# Substitutions in a minibinder against acylphosphatase

The target was acylphosphatase from *Archaeoglobus fulgidus*.

Target sequence: MIALEIYVSGNVQGVGFRYFTRRVARELGIKGYVKNLPDGRVYIYAVGEELTLDKFLSAVKSGPPLATVRGVEVKKAEIENYESFEVAY

Starting binder sequence: SEFEKGLSPEGRKFYREMSKILREIVKTVKPDADLSEEDLEEIFAPRAEPSDEGFSDMVNAAGIVLEARGFSDEEIDEIQRMLVEEWRRRNQ

Computed backbone of the complex, before any changes:
């Protein structure tokens, strides 16, 4: 189990990205949350097994149909407990 | 209603106009479906304001609420697409 902070750049707000992220995370058993940042990026905190997080990152890099993902920045983070994966506002 | 009473005049207008649009889009994509007043309030609860941020929150919450109501991924994708197209049309 590891934790990641993920920053997504591009045309990623106002296109259902947070809902998409929550759906994928829940399908994979990833815990954490997703929120929009004031600078136009999307922030994701994700906890899961390394191989599962690889699948999750691949999905995030593709994004939902309306999004254009231009960049994904990943940092290791400390594990925090979440019961599921939620959207934050 | 209690929800609308908590909104600014601009928020009430946004809520009423976008609720009407959302209901029309939902009927187009899934003719057998109706959204309740409670569904609409949940969709607009994060931020009911006429801004890119308010719209962004509404589109996201619509996905979550529609999923809970048994809409398919394809139906939700189409509804969100139609919402975004309408918003862009009105704000050009």
């Amino acid at each position: 189990m590891i934790a990641l902070e993920i920053y997504v750049s591009g045309n990623v707000q106002g296109v259902g990205f947070r809902y998409f992220t929550r759906r994928v995370a829940r399908e994979l058993g990833i815990k954490g949350y997703v929120k929009n940042l004031p600078d136009g990026r999307v922030y994701i905190y994700a906890v899961g097994e390394e191989l599962t997080l690889d699948k999750f990152l691949s999905a995030v890099k593709s994004g939902p149909p309306l999004a254009t993902v231009r960049g994904v920045e990943v940092k290791k983070a400390e594990i925090e407990n979440y019961e599921s994966f939620e959207v934050a506002y | 209603s209690e929800f609308e009473k908590g909104l600014s005049p601009e928020g009430r207008k946004f809520y009423r106009e976008m609720s009407k649009i959302l209901r029309e889009i939902v009927k187009t994509v899934k003719p057998d479906a109706d959204l309740s007043e409670e569904d609409l309030e949940e969709i607009f609860a994060p931020r009911a304001e006429p801004s890119d941020e308010g719209f962004s929150d509404m589109v996201n919450a619509a996905g979550i609420v529609l999923e809970a109501r048994g809409f398919s991924d394809e139906e939700i994708d189409e509804i969100q697409r139609m919402l975004v197209e309408e918003w862009r049309r009105r704000n050009q």

Nothing was tested at the bench: all structures and effects on binding were computed predictions.

## Trial 1: D to E at position 77

The binder's D77, in helix 5, only grazed the target's R23 and P65. Under the substitution to E, predicted affinity rose sharply, and this variant became the parent sequence.

E77 formed a salt bridge with R23 and rested against P65. Glutamate carries the same charge one methylene farther out, which probably supplied the reach that aspartate lacked.

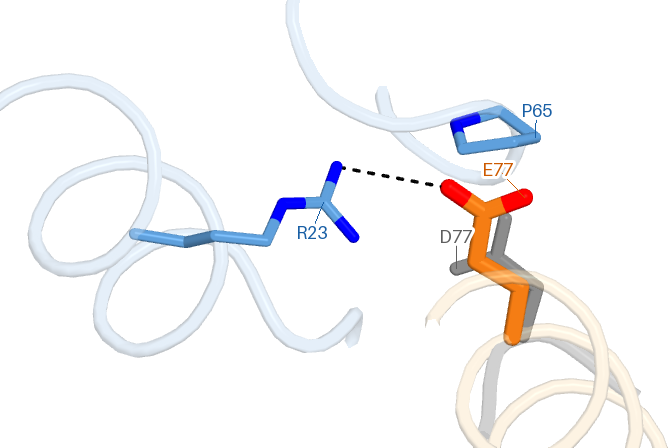
D to E at position 77, with the old side chain in gray, the new one in orange and the target's R23 and P65 in blue. The close-ups each come from a single predicted structure, whose polar contacts are dashed; the text counts only contacts that most of the models share.

## Trial 2: T to V at position 28, E to D at position 77

The binder's T28, in helix 2, had no lasting target contact, while E77 engaged the target's R23 and P65. With both substitutions installed, the design was predicted to be a far inferior binder, and it was dropped.

V28 likewise found no partner. D77 kept P65 but lost the salt bridge, the likelier cause given trial 1.

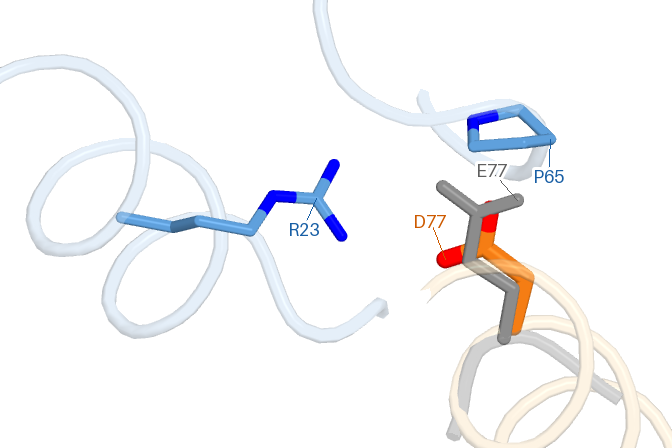
E to D at position 77, with the target's R23 and P65.

## Trial 3: Q to H at position 80, V to L at position 84

In binder helix 5, Q80 brushed the target's G16, Y19 and L66, and V84 lay against L66. The modelled interface after these substitutions was plausibly more stable, and both were carried forward.

H80 packed against target Y19, L84 stayed on L66, and the binder's N60 picked up packing against target Y89. A ring beside tyrosine and a larger hydrophobic group beside leucine could each have improved the fit, but their effects were not separated.

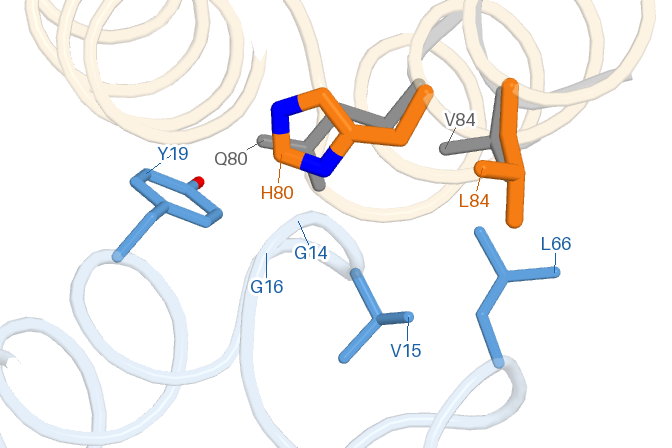
Q to H at position 80 and V to L at position 84, with the target's G14, V15, G16, Y19 and L66.

## Trial 4: E to D at position 67

The binder's E67, in helix 4, touched the target's Y19 and formed a salt bridge with its R22. Shortening it to D likely left predicted binding neither tighter nor looser, and the parent sequence stood.

D67 retained Y19 but lost the bridge, suggesting that this charge pair contributed little.

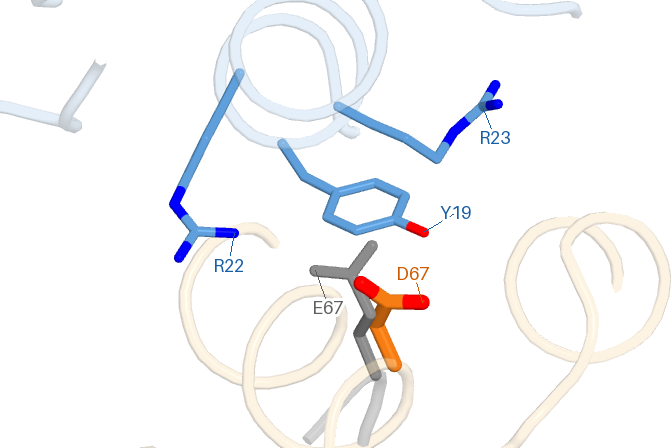
E to D at position 67, with the target's Y19, R22 and R23.

## Trial 5: N to V at position 60, H to V at position 80

N60, in binder helix 4, packed against the target's R18, V87 and Y89 and hydrogen-bonded to Y89 and the Y19 backbone. Binder H80 leaned on Y19. The double valine variant's affinity was estimated to be far lower than that of the parent sequence, and it was discarded.

V60 preserved the packing and added Y19, but its side chain could not form hydrogen bonds. V80 only skimmed the target's V15, G16 and L66. Losing either the polar bonds or the ring contact could have been costly.

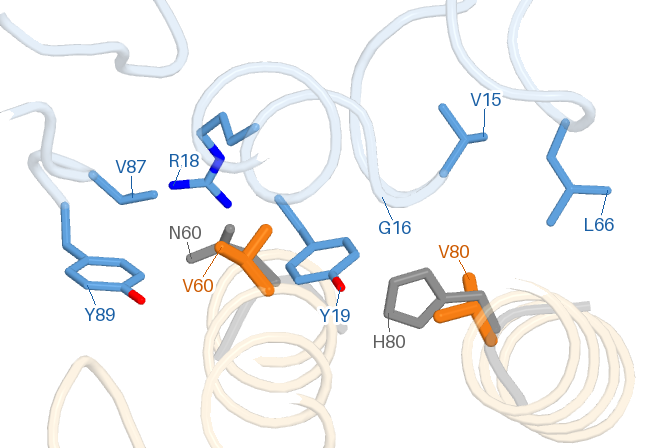
N to V at position 60 and H to V at position 80, with the target's V15, G16, R18, Y19, L66, V87 and Y89.

## Trial 6: T to V at position 28, D to P at position 73

Binder T28 had no steady partner. D73, in binder helix 5, hydrogen-bonded to target Y19 and made packing contact and a salt bridge with R23, while lying near the target's similarly charged E27. The variant showed essentially unchanged binding in the prediction and was not adopted.

V28 made no lasting contact, and P73 simply rested on R23. Relief from charge repulsion may have offset the lost polar bonds.

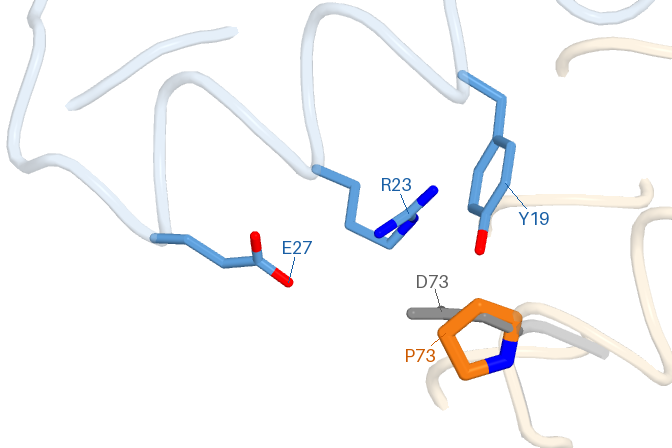
D to P at position 73, with the target's Y19, R23 and E27.

## Trial 7: P to I at position 46, H to Y at position 80

P46, in a binder loop, sat against target Y89, and binder H80 against target Y19. Under these substitutions, predicted affinity went down, so neither was kept.

I46 still met Y89, and Y80 touched target G16 as well as Y19. Elsewhere, binder N60 lost its packing against Y89, and L84 lost target L66. The new side chains may have nudged the binder out of its earlier fit.

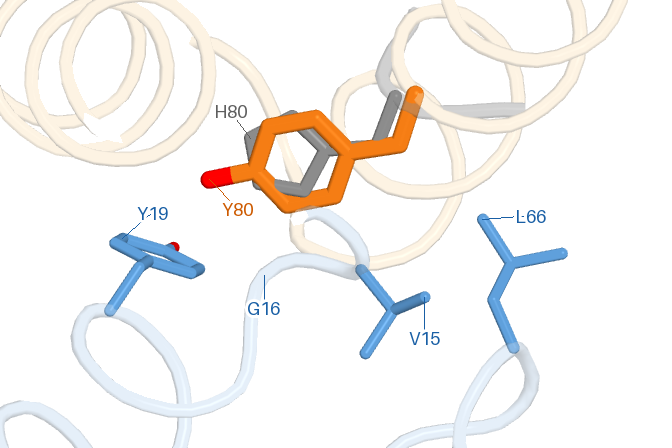
H to Y at position 80, with the target's V15, G16, Y19 and L66.

## Trial 8: N to D at position 60, D to P at position 73

Binder N60 hydrogen-bonded to the target's Y89 and Y19 backbone, while binder D73 engaged Y19 and R23 close to target E27. With both substitutions installed, the design was expected to be a superior binder, and it became the parent sequence.

D60 gave up the target's V87 and Y89, but hydrogen-bonded to the backbone of F17, R18 and Y19, packed against G16 and R18, and formed a salt bridge with R18. P73 again rested on R23. Backbone NH groups at the start of a helix make a natural site for a carboxylate, especially beside an arginine. D60 was probably the main contributor, since the variant with P73 in trial 6 had changed little, though D60 was not introduced alone.

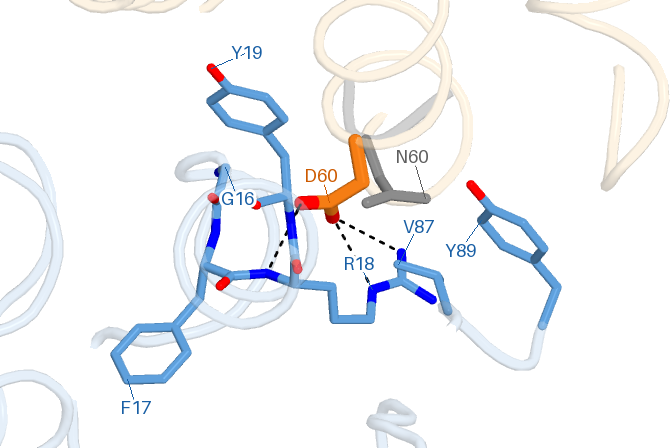
N to D at position 60, with the target's G16, F17, R18, Y19, V87 and Y89.

## Trial 9: S to W at position 56, D to R at position 57

In binder helix 4, S56 hydrogen-bonded to the target's R18, N36 and G14 backbone. Its neighbor D57 formed a salt bridge with R18 and touched target Y89. The modelled interface after these substitutions was plausibly far less stable, and the parent sequence was retained.

The binder could not be placed reliably, so its new contacts were unknown. Tryptophan may have overfilled a small polar site, and arginine may have repelled R18.

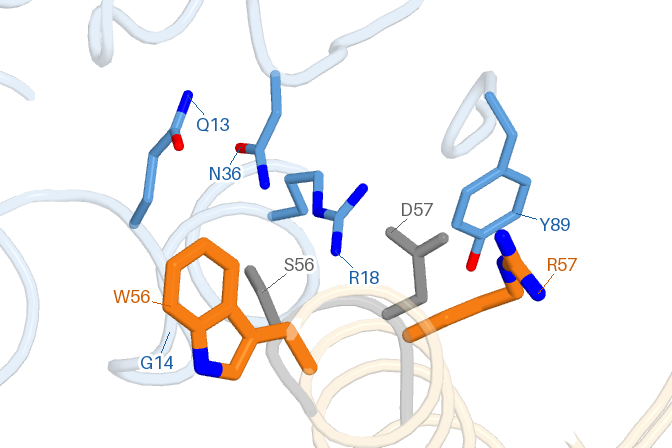
S to W at position 56 and D to R at position 57, with the target's Q13, G14, R18, N36 and Y89.

## Trial 10: G to I at position 63, L to M at position 84

G63, in binder helix 4, lightly touched target Y19, and binder L84 lay against target L66. The pair likely made the design a much looser binder, according to the prediction, and was set aside.

No trustworthy bound arrangement emerged. Glycine may have allowed a close approach that isoleucine blocked, although methionine could also have contributed.

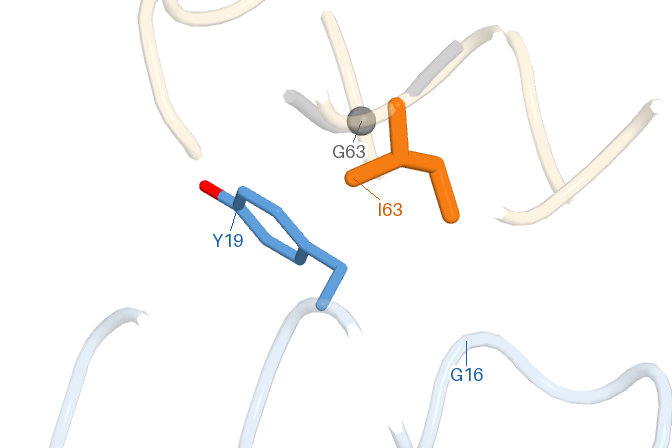
G to I at position 63, with the target's G16 and Y19.

## Trial 11: E to D at position 67

In the parent sequence, now carrying D60 and P73, E67 still touched target Y19 and paired with R22. The D67 variant's affinity was estimated to be close to that of the parent sequence, and E67 stayed.

D67 scarcely reached either target residue, again suggesting that these contacts were dispensable.

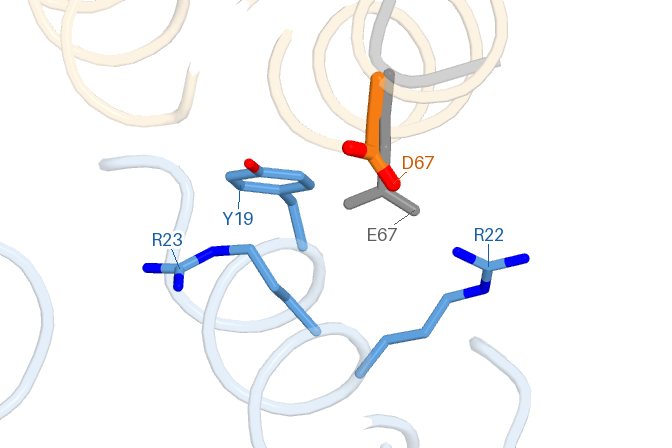
E to D at position 67, with the target's Y19, R22 and R23.

## Trial 12: P to R at position 46, G to K at position 63

Binder P46 rested on target Y89, and G63 grazed target Y19. The variant showed far poorer predicted binding and was not carried forward.

Its placement was too uncertain to reveal contacts. Lysine may have crowded Y19, and the added positive charges may have suited this arginine-rich target surface badly.

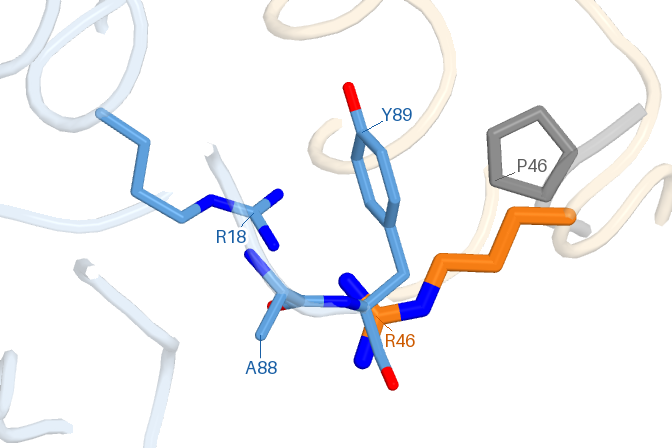
P to R at position 46, with the variant laid onto the earlier design's pose beside the target's R18, A88 and Y89.

## Trial 13: D to Y at position 60, E to L at position 77

Binder D60 held the target backbone from F17 to Y19 and paired with R18, while binder E77 by now only packed against target P65. Under these substitutions, computed affinity fell steeply, and both were dropped.

Y60 spread over the target's R18, Y19, R22, V87 and Y89, and L77 touched P65 and L66. Binder I64 traded V87 for Y19, and E67 lost its salt bridge. Broader packing apparently could not replace the polar bonds of D60.

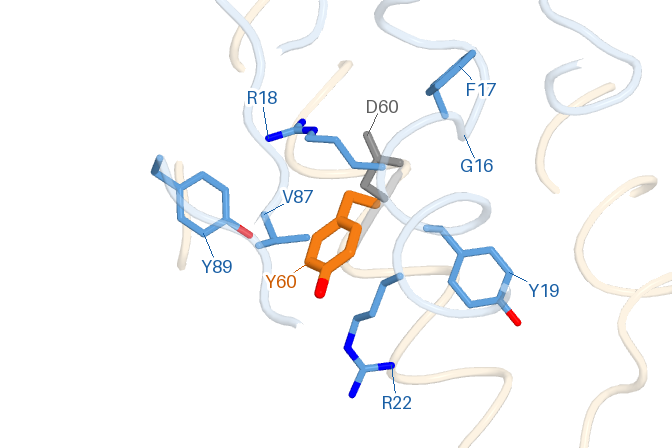
D to Y at position 60, with the target's G16, F17, R18, Y19, R22, V87 and Y89.

## Trial 14: G to I at position 63, E to F at position 77

Binder G63 just reached target Y19, and E77 lay on target P65. With both replacements installed, the design was predicted to be a far inferior binder, leaving the parent sequence in place.

No dependable complex was obtained. Phenylalanine may have played a part, but the result echoed trials 10 and 12, pointing to limited room at position 63.

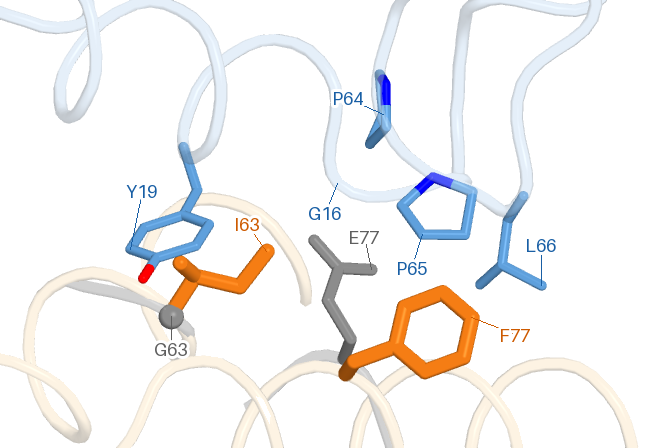
G to I at position 63 and E to F at position 77, with the variant laid onto the earlier design's pose beside the target's G16, Y19, P64, P65 and L66.

## Trial 15: D to T at position 57, D to N at position 60

Both binder aspartates formed salt bridges with target R18, and D60 also held the adjoining backbone. After these substitutions, the modelled interface was plausibly much less stable, and the aspartates were kept.

T57 retained only target Y89. N60 still packed against target G16 and R18 and bonded to the R18 and Y19 backbone, but lost F17. Removing both negative charges beside R18 probably explained much of the decline.

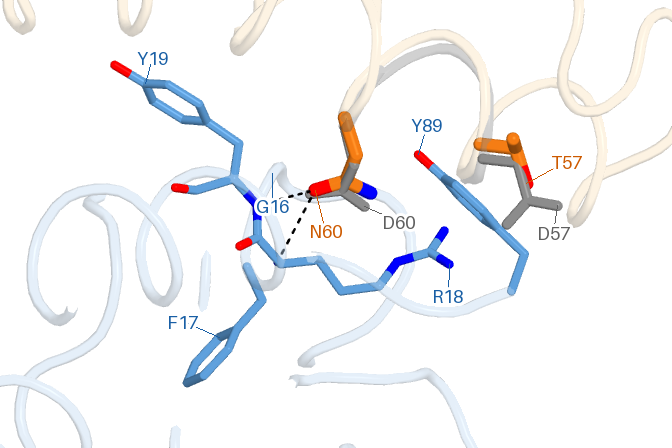
D to T at position 57 and D to N at position 60, with the target's G16, F17, R18, Y19 and Y89.

## Trial 16: D to H at position 60, E to N at position 77

Binder D60 engaged the target's G16 through Y19, and E77 touched target P65. The variant showed much poorer computed binding and was discarded.

N77 still touched P65. H60 packed against the target's R18, V87 and Y89 and hydrogen-bonded to Y89 and the Y19 backbone. It lacked the salt bridge and the bonds to the F17 and R18 backbone, which was the likelier source of the loss.

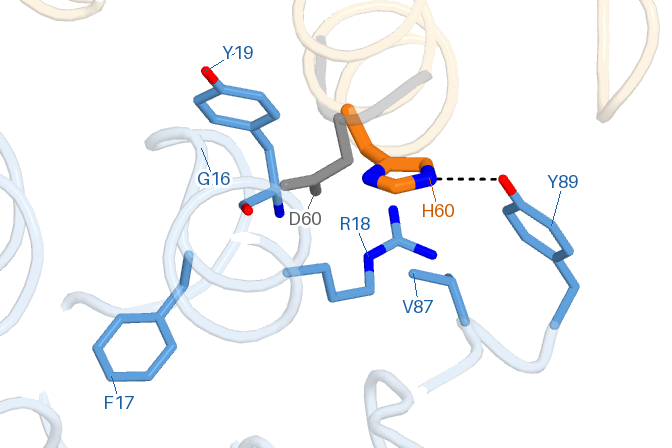
D to H at position 60, with the target's G16, F17, R18, Y19, V87 and Y89.

## The final design

The best design came from trial 8 and was predicted to bind far better than the start. It carried D60, P73, E77, H80 and L84.

Final sequence: SEFEKGLSPEGRKFYREMSKILREIVKTVKPDADLSEEDLEEIFAPRAEPSDEGFSDMVDAAGIVLEARGFSPEEIEEIHRMLLEEWRRRNQ

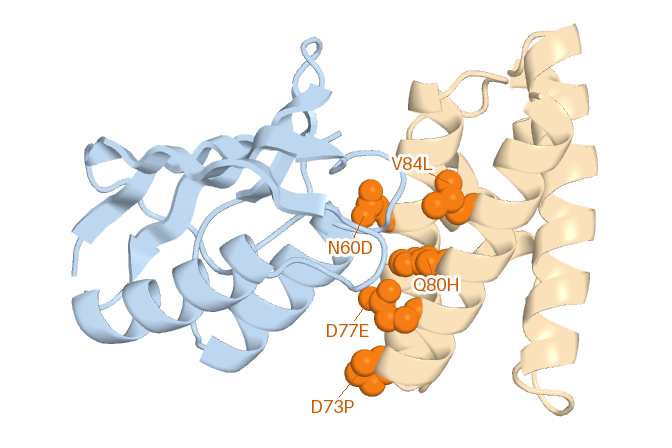
The whole final complex, with the target in pale blue, the binder in pale orange and the side chains that differ from the start as orange spheres.

## What this target wants from a binder

The predictions favored a compact, acidic face on binder helix 4. Aspartate suited position 60, meeting both the target's F17 to Y19 backbone and the charge of R18. Beside it, they favored a small hydrogen-bonding residue at 56, an acid at 57 and glycine at 63, although all these preferences were inferred from paired substitutions.

On binder helix 5, they favored glutamate over aspartate at 77, near the target's R23 and P65, and the combination of histidine at 80 against target Y19 with leucine at 84 against target L66. Binder positions 67 and 73 appeared more tolerant, even of losing salt bridges.

The predictions argued against bulk at binder positions 56 and 63, uncharged residues at 60, and added positive charge near the target's R18.